Side-chain replacements in a minibinder against a probable deacetylase

A histidine, set among other histidines and a pair of aspartates, marked the binding site on the target, probable N-acetyl-alpha-D-glucosaminyl L-malate deacetylase 2. The site also held methionine, leucine and aromatic side chains, along with several arginines and lysines. All structures and binding effects described here were predicted by computation, and none was measured.

Target sequence: MKEHVLVILPHPDDESYGVAGLIALNRKKDIPVTYACATLGEMGRNMGDPFFANRETLPLLRKQELINACKEMDINDLRMLGLRDKTLEFEDDEYLADIMEEIIDDVKPSLIVTFYPGHGVHPDHDACGEAVIRALYRKKKEDRPRTICMAITRNREEVLGEADVVLDIKEVADIKMNALRAHRTQTEGMLRELEEKLKNNEPVMATWFEEEIYWTYQWND

Starting binder sequence: SSKPISEMTVAEMAAFFKRLAEERGFDTGSRDEGDRADVRYFAAKFYSVFGVPDELWDPVTELIMQ

Predicted complex (target, then binder):
């Protein structure tokens, strides 16, 4: 069986925050990675001061940032699904699942990464994860690829238990940082603050660049 | 320059993250549900990056959104 990682997330930058280390480690092993990004983050709030974007031009900037981030992580198969930011929760459940199933069937992944339904905080994160999981339930249990999920809710460990996938990403931390920097409109301020704290030898919680954690989705059928 | 996150009070954390949110165009004082959801998402993402203890996420977010 050939290894192929499929990442499915709703917004440009999601992959860099949560999956950049996993992606970079797989690419160092020449394992293919496909990233399906559902939207271009059209409802993002940072338009600059002074303005560098408006409601119509921001998606174009974020598209280019996404392409640049994918180059940093060595992703050659970026799929922009053309769905609209802040609307995924309102799409028909079966329609979204049809889209995800088509991608899964085309890629035939050995590993899927998405958001854990109910643990994405943002409605688009939950809708994206729910659509992926719904598509996978259409398959026989034994035919479902291993699916690991990000969970970013406060109560994730209380509800899901401890993360069962803990990935050491220290050797590719610089790739994760560069991917985040490529999403300039989204990360510039946060990275500035983090880097200044590190430069001043202040203790910061840098485990984010040392590991990535995930929960394997447990099927209930 | 600034105190480590681990040494901040809840009020100091709220002021720090409120400033970051407002610099990025979030309206932290809005009563609009969409705006509030955006602030909650910003908060969760950056609490993870800066290592804010889980039990403090709700108190800090409440102060940010006052």
């Amino acid at each position: 069986m050939k290894e192929h990682v499929l990442v499915i997330l709703p917004h440009p930058d999601d992959e860099s925050y949560g999956v950049a280390g996993l992606i970079a480690l797989n690419r160092k092993k020449d394992i293919p990675v496909t990233y399906a990004c559902a939207t271009l983050g059209e409802m993002g709030r940072n338009m600059g001061d002074p303005f560098f974007a408006n409601r119509e031009t921001l998606p174009l900037l974020r598209k280019q940032e996404l392409i640049n981030a994918c180059k940093e992580m060595d992703i050659n198969d970026l799929r922009m699904l053309g769905l609209r930011d802040k609307t995924l929760e309102f799409e028909d459940d079966e329609y979204l699942a049809d889209i995800m199933e088509e991608i899964i069937d085309d890629v035939k992944p050995s590993l899927i990464v998405t958001f854990y339904p109910g643990h994405g905080v943002h409605p688009d994160h939950d809708a994206c994860g729910e659509a992926v999981i719904r598509a996978l339930y259409r398959k026989k249990k034994e035919d479902r690829p291993r699916t690991i999920c990000m969970a970013i809710t406060r109560n994730r460990e209380e509800v899901l238990g401890e993360a069962d996938v803990v990935l050491d990403i220290k050797e590719v931390a610089d790739i994760k940082m560069n991917a985040l920097r490529a999403h300039r409109t989204q990360t510039e301020g946060m990275l500035r603050e983090l880097e200044e704290k590190l430069k001043n030898n202040e203790p910061v919680m840098a485990t984010w660049f040392e590991e990535e954690i995930y929960w394997t989705y447990q099927w209930n059928d | 320059s600034s105190k480590p996150i681990s040494e901040m009070t809840v009020a100091e954390m709220a002021a720090f993250f409120k400033r970051l949110a407002e610099e990025r165009g979030f309206d932290t004082g809005s009563r609009d549900e969409g705006d509030r959801a955006d602030v909650r998402y910003f908060a969760a993402k950056f609490y993870s990056v800066f290592g804010v203890p889980d039990e403090l996420w709700d108190p800090v977010t409440e102060l940010i959104m006052q």

The 66-residue binder presented Tyr41, Lys45, Phe46, Val49 and Phe50 from its second helix, while its first and third helices added packing and salt bridges. Each mutant was made from, and compared with, the best design at that point, called the parent sequence. All replacements were in the binder.

Mutant 1. With Pro4→Asp and Phe50→Ser, computed binding went down sharply. Pro4, in the opening loop, had rested against target Pro203, and Phe50, in helix 2, had nestled among target Met190, Glu193, Leu194 and Lys197. The mutant could not be placed reliably. A small polar serine would probably leave that nonpolar surface uncovered, although the proline replacement may have contributed.

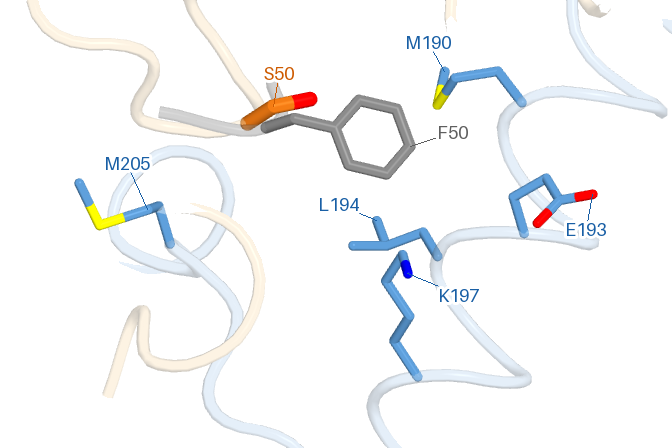
Phe50→Ser, laid onto the parent sequence's pose near target Met190, Glu193, Leu194 and Lys197, with the old side chain gray, the new one orange and target residues blue. The close-ups each come from a single predicted structure, whose polar contacts are dashed; the text counts only contacts that most of the models share.

Mutant 2. Tyr41→His was expected to give a weaker binder. From helix 2, the tyrosine had hydrogen-bonded to target Asp14 and lain against His122, His125 and Ile152. The shorter histidine may have been unable to reproduce this arrangement, but its binding geometry was too uncertain to tell.

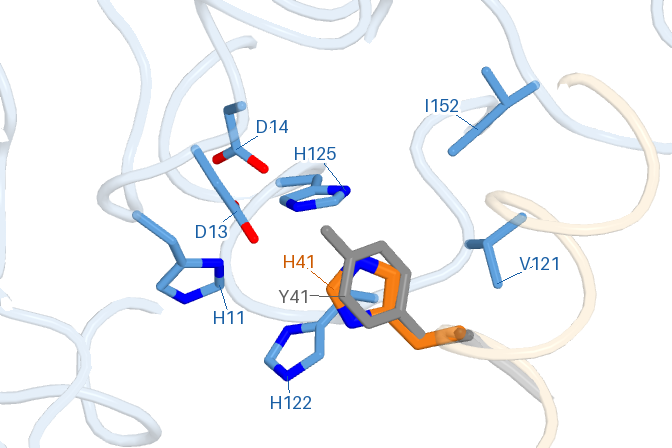
Tyr41→His with target Asp14, His122, His125 and Ile152.

Mutant 3. Asp35→Gln and Lys45→Phe, both in helix 2, left computed binding about level. Gln35 still touched target Arg45, but the salt bridges to that arginine from binder positions 35 and 38 disappeared. Phe45 gave up the lysine's salt bridge to target Asp13, stayed against Tyr17 and reached Trp208. Added aromatic packing may have offset the lost charge pairs. Neither replacement was kept.

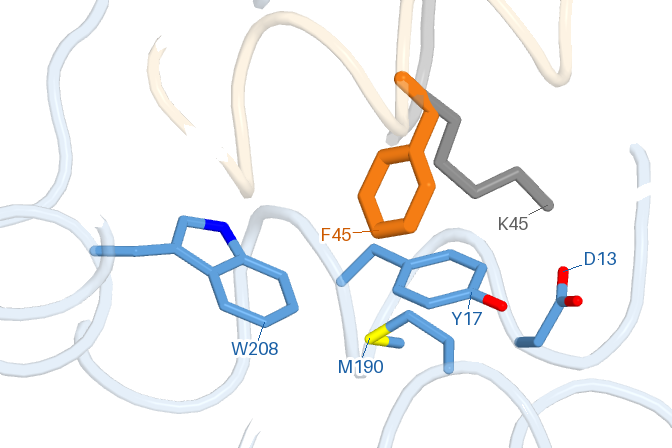
Lys45→Phe with target Asp13, Tyr17, Met190 and Trp208.

Mutant 4. The modelled interface was about as good after Arg24→Tyr and Asp58→Trp, and the parent sequence stayed. In helix 1, Tyr24 removed a positive charge near target Arg192 and made backbone hydrogen bonds involving target Asn46, Gln186, Thr187, Gly189 and Met190. In helix 3, Trp58 leaned on target Arg154 in place of a salt bridge, and binder Asp54 paired with target Arg156. Either gains and losses cancelled, or the new contacts were worth little.

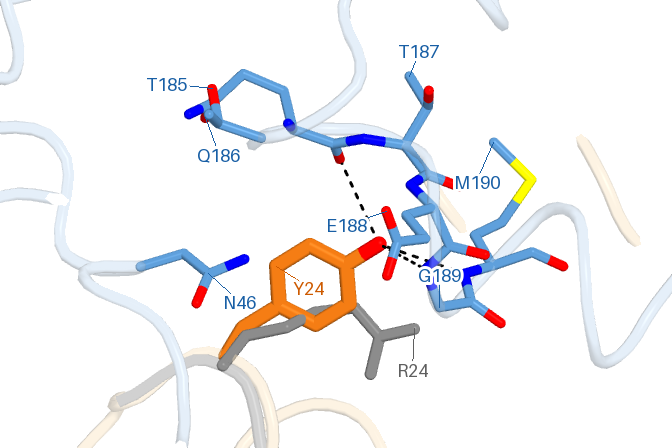
Arg24→Tyr with target Asn46 and the stretch from Thr185 to Met190.

Mutant 5. Ser2→Arg together with Gly51→Ile lowered computed binding. Both sat in loops, where Ser2 had hydrogen-bonded to target Lys197 and Gly51 had only grazed target Met205. No dependable model of the complex emerged. Arginine might repel the lysine, and a branched isoleucine might strain a turn suited to glycine, but the two effects were not separated.

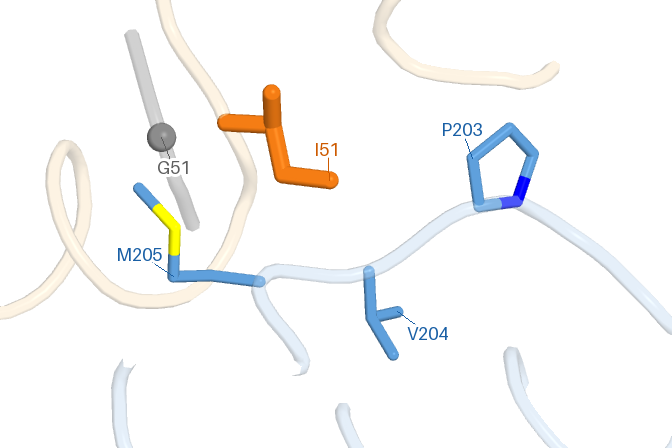
Gly51→Ile with target Pro203, Val204 and Met205.

Mutant 6. With Tyr41→Asp and Phe46→Leu in helix 2, computed binding went up sharply, and this mutant became the parent sequence. Asp41 retained only target His122 of the tyrosine's partners, while Leu46 kept target Met190 and left Tyr17. Elsewhere, binder Lys45 gained a salt bridge to target Asp14, and the backbone of binder Gly34 bonded to target Lys86. Smaller side chains may have let the helix seat better, but the contacts did not readily explain so large a gain, and neither replacement was tested alone.

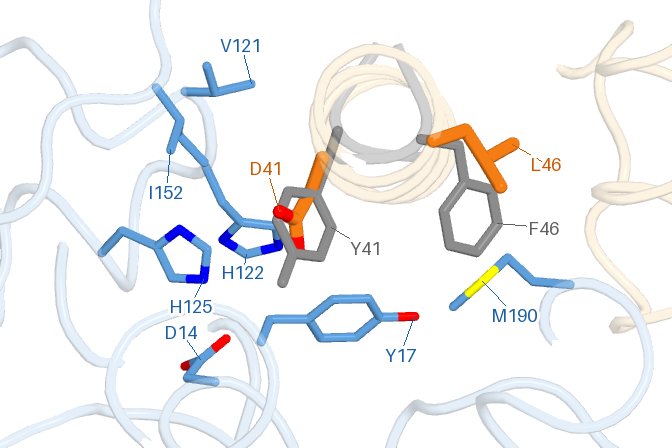
Tyr41→Asp and Phe46→Leu with target Asp14, Tyr17, His122, His125 and Met190.

Mutant 7. Ser2→Glu made little difference to predicted binding and was not retained. The serine now only skimmed target Lys197 and Glu202, and the glutamate lay near the similarly charged target Glu193. A mobile chain end could plausibly accommodate that repulsion.

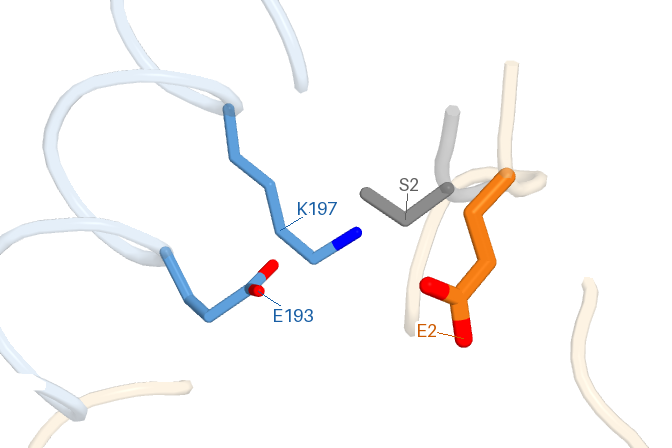
Ser2→Glu with target Glu193 and Lys197.

Mutant 8. The modelled interface deteriorated with Glu23→Trp in helix 1. The glutamate's salt bridge to target Arg192 gave way to packing along target residues Gln186 to Gly189. Binder Pro4 and Gly34 also lost their respective contacts with target Glu202 and Lys86. Either the missing charge pair or the bulk of the indole on this largely polar stretch could have been responsible.

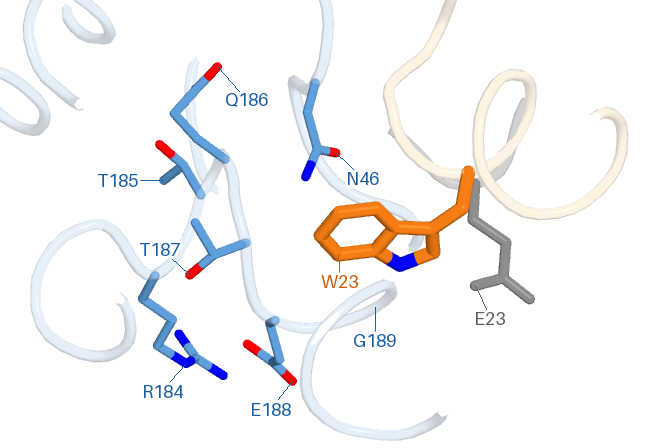
Glu23→Trp with target Asn46 and the stretch from Arg184 to Gly189.

Mutant 9. Phe26→Leu was expected to give a stronger binder and was carried forward. The phenylalanine, in the loop after helix 1, had lain against target Arg45, whereas leucine had no persistent partner. Binder Ala37 now met target His122 and binder Asp54 paired with target Arg156, although binder Arg24 and Gly34 lost hydrogen bonds. The benefit therefore seemed indirect, perhaps a small shift in how the binder sat.

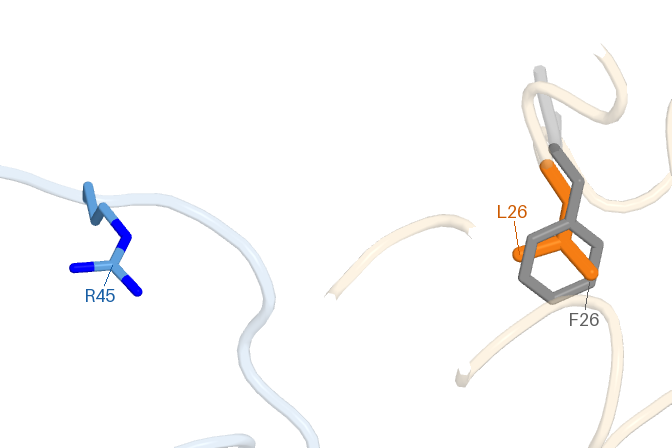
Phe26→Leu with target Arg45.

Mutant 10. Lys45→Tyr and Ser48→Leu improved the modelled interface, and both entered the parent sequence. Tyr45 exchanged salt bridges to target Asp13 and Asp14 for a hydrogen bond to Asp14, kept Tyr17 and added Ile152. One helical turn along, Leu48 settled against target Ile152 and Trp208, the latter scarcely reached by serine. Binder Asp41 also gained a hydrogen bond to target His125. Fuller coverage of the nonpolar surface was a likely reason, though the credit could not be divided.

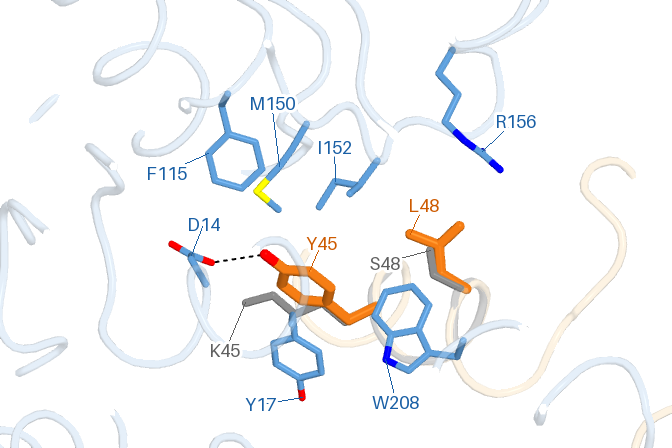
Lys45→Tyr and Ser48→Leu with target Asp14, Tyr17, Ile152 and Trp208.

Mutant 11. Computed binding held steady with Glu23→Ser and Asp38→Gln, which were not kept. Ser23 lost the salt bridge to target Arg192. Gln38, in helix 2, traded a salt bridge to target Lys86 and a hydrogen bond to His122 for simple contact with Lys86 and a bond to the Met43 backbone. A new pairing of binder Asp35 with target Arg45 may have compensated. The tolerance of serine suggested that bulk, more than lost charge, had counted against Trp23.

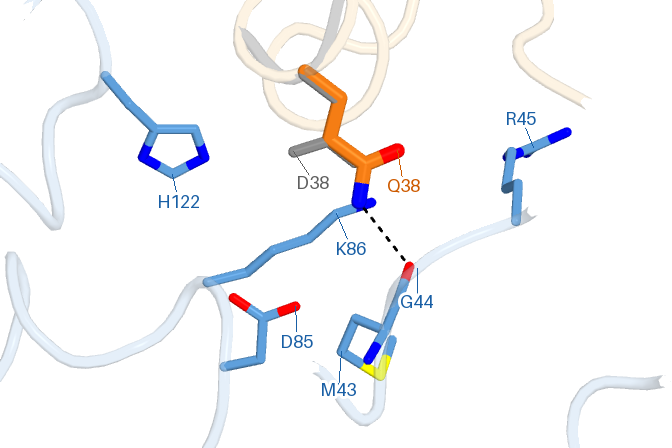
Asp38→Gln with target Met43, Arg45, Lys86 and His122.

Mutant 12. Ala44→Met sent computed binding down. The alanine, in helix 2, had just brushed target Val121 and Ile152. Methionine pressed against both, but the hydrogen bond from binder Asp41 to target His125 was lost. The long side chain may have crowded a narrow space and displaced the helix.

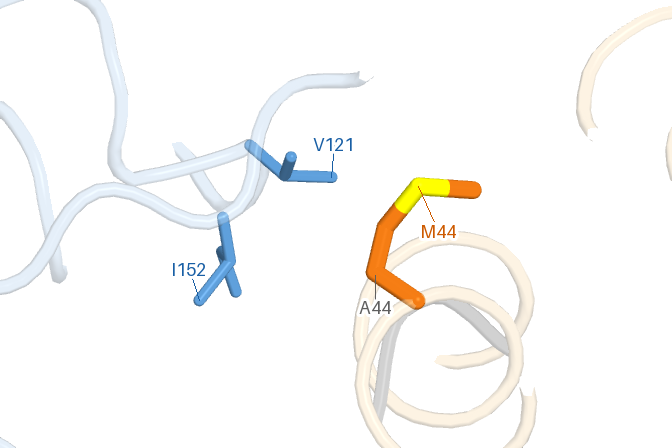
Ala44→Met with target Val121 and Ile152.

Mutant 13. The combination of Ala44→Val and Tyr45→Lys was expected to bind about as well as the parent sequence, which remained in place. Val44 contacted target Val121 and Ile152, and Lys45 recovered its salt bridges to target Asp13 and Asp14. Binder Leu48 left target Trp208, and binder Asp41 again lost its bond to target His125. The restored charge pairs may have balanced these losses, and valine may have fitted more easily than methionine.

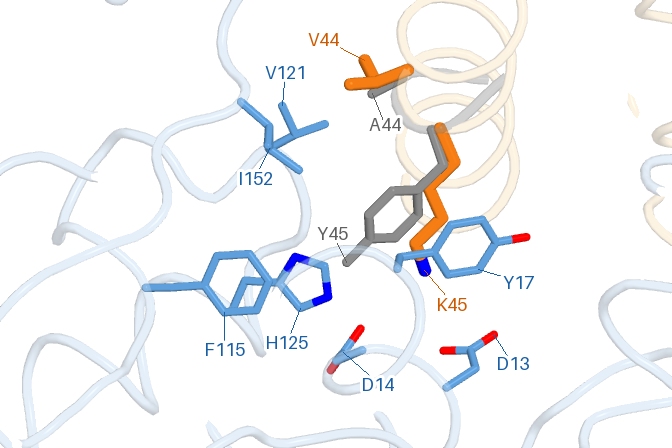
Tyr45→Lys and Ala44→Val with target Asp13, Asp14, Tyr17, Val121 and Ile152.

Mutant 14. With Leu48→Tyr, the modelled interface deteriorated. Tyrosine stayed on target Ile152 and reached Arg156, to which it hydrogen-bonded, but it no longer touched Trp208. The larger, more rigid ring probably suited this space less well, despite its added polar contact.

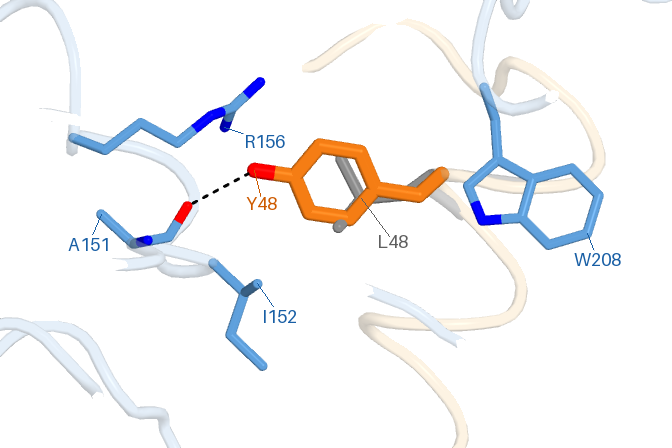
Leu48→Tyr with target Ala151, Ile152, Arg156 and Trp208.

Mutant 15. Tyr45→Lys with Asp54→Glu produced no clear change in computed binding, and neither was adopted. Lys45 again paired with target Asp13 and Asp14, while binder Asp41, Leu48 and Val49 lost their respective contacts with target His125, Trp208 and Met190. In helix 3, Glu54 lacked the salt bridge to target Arg156 and remained near the acidic Glu157. Lysine and tyrosine appeared to offer comparable ways of meeting the target's aspartates, although the exchange was never made alone.

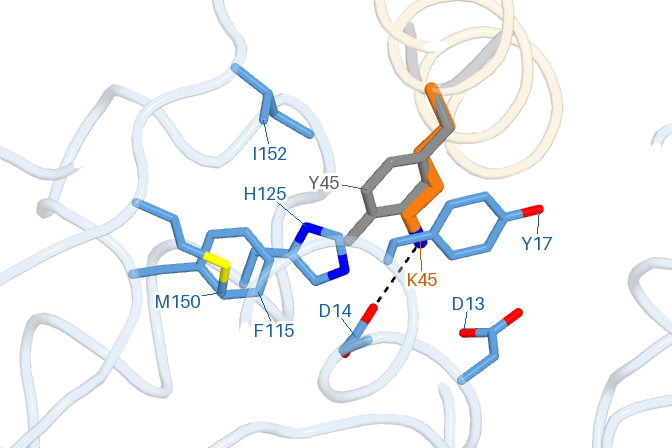
Tyr45→Lys with target Asp13, Asp14, Tyr17, His125 and Ile152.

Mutant 16. Leu48→Gln left predicted binding essentially unchanged, and leucine was retained. Glutamine held on to target Ile152 but not Trp208, and binder Val49 parted from target Met190. Because Trp208 contact was dispensable here, the penalty for Tyr48 more likely reflected size or shape than loss of that contact.

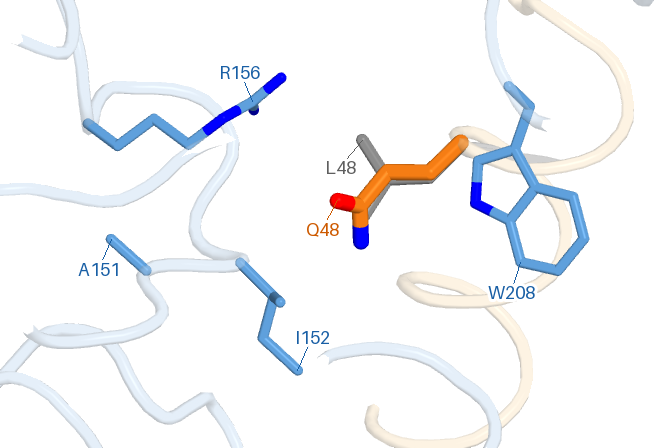
Leu48→Gln with target Ala151, Ile152, Arg156 and Trp208.

Mutant 17. After Asp35→Ala, computed binding was much the same, and the parent sequence was kept. The aspartate had formed a salt bridge with target Lys86, whereas alanine made no lasting contact. Binder Asp38 also paired with that lysine, which may have made Asp35 redundant.

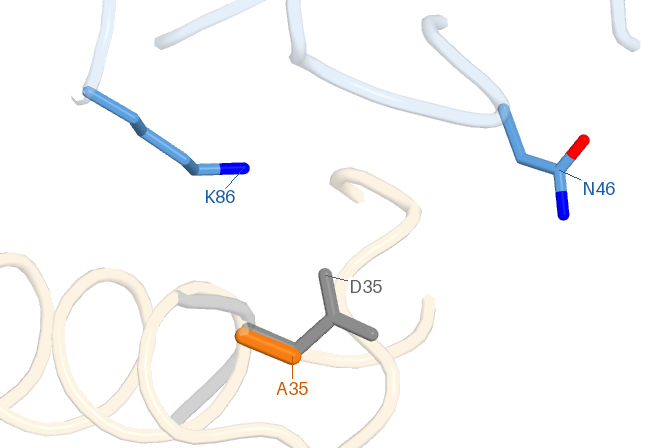
Asp35→Ala with target Asn46 and Lys86.

The best design overall was mutant 10, which carried Phe26→Leu, Tyr41→Asp, Lys45→Tyr, Phe46→Leu and Ser48→Leu. It was expected to be a far stronger binder than the starting design, and its interface was modelled with confidence.

Final binder sequence: SSKPISEMTVAEMAAFFKRLAEERGLDTGSRDEGDRADVRDFAAYLYLVFGVPDELWDPVTELIMQ

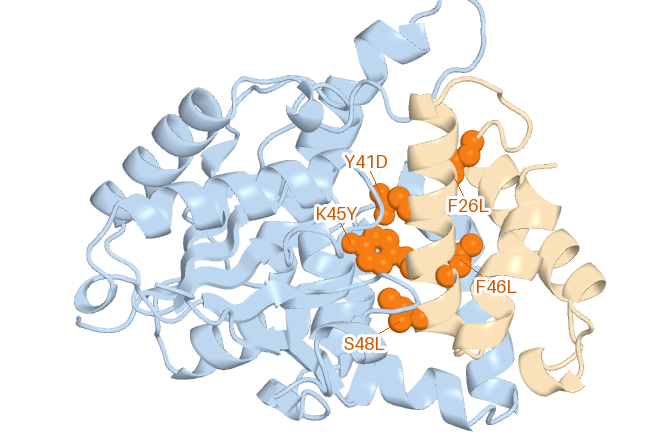
The whole final complex, with the target pale blue, the binder pale orange and the side chains that differ from the start as orange spheres.

Taken together, the predictions favored an interface carried by binder helix 2, polar at one end and nonpolar at the other. At the polar end, they favored Asp41 beside target His122 and His125, in combination with Leu46 against target Met190. Position 45 accepted tyrosine or lysine facing the target's aspartates and Tyr17, and phenylalanine was tolerated in an earlier double mutant. At the nonpolar end, binder Val49 and Phe50 covered target Met190 and Leu194, while leucine or glutamine at position 48 met target Ile152. Away from this helix, leucine was preferred to phenylalanine at position 26. Binder Phe16, Leu20 and Trp57 supplied flanking packing but, like Val49, were never varied.

Individual salt bridges from binder positions 23, 35, 38, 54 and 58 appeared replaceable, mostly on the evidence of double mutants. The predictions disfavored histidine at 41 and the paired replacements Pro4→Asp with Phe50→Ser and Ser2→Arg with Gly51→Ile. They also disfavored tryptophan at 23, methionine at 44 and tyrosine at 48, where larger side chains made new contacts yet lowered computed binding.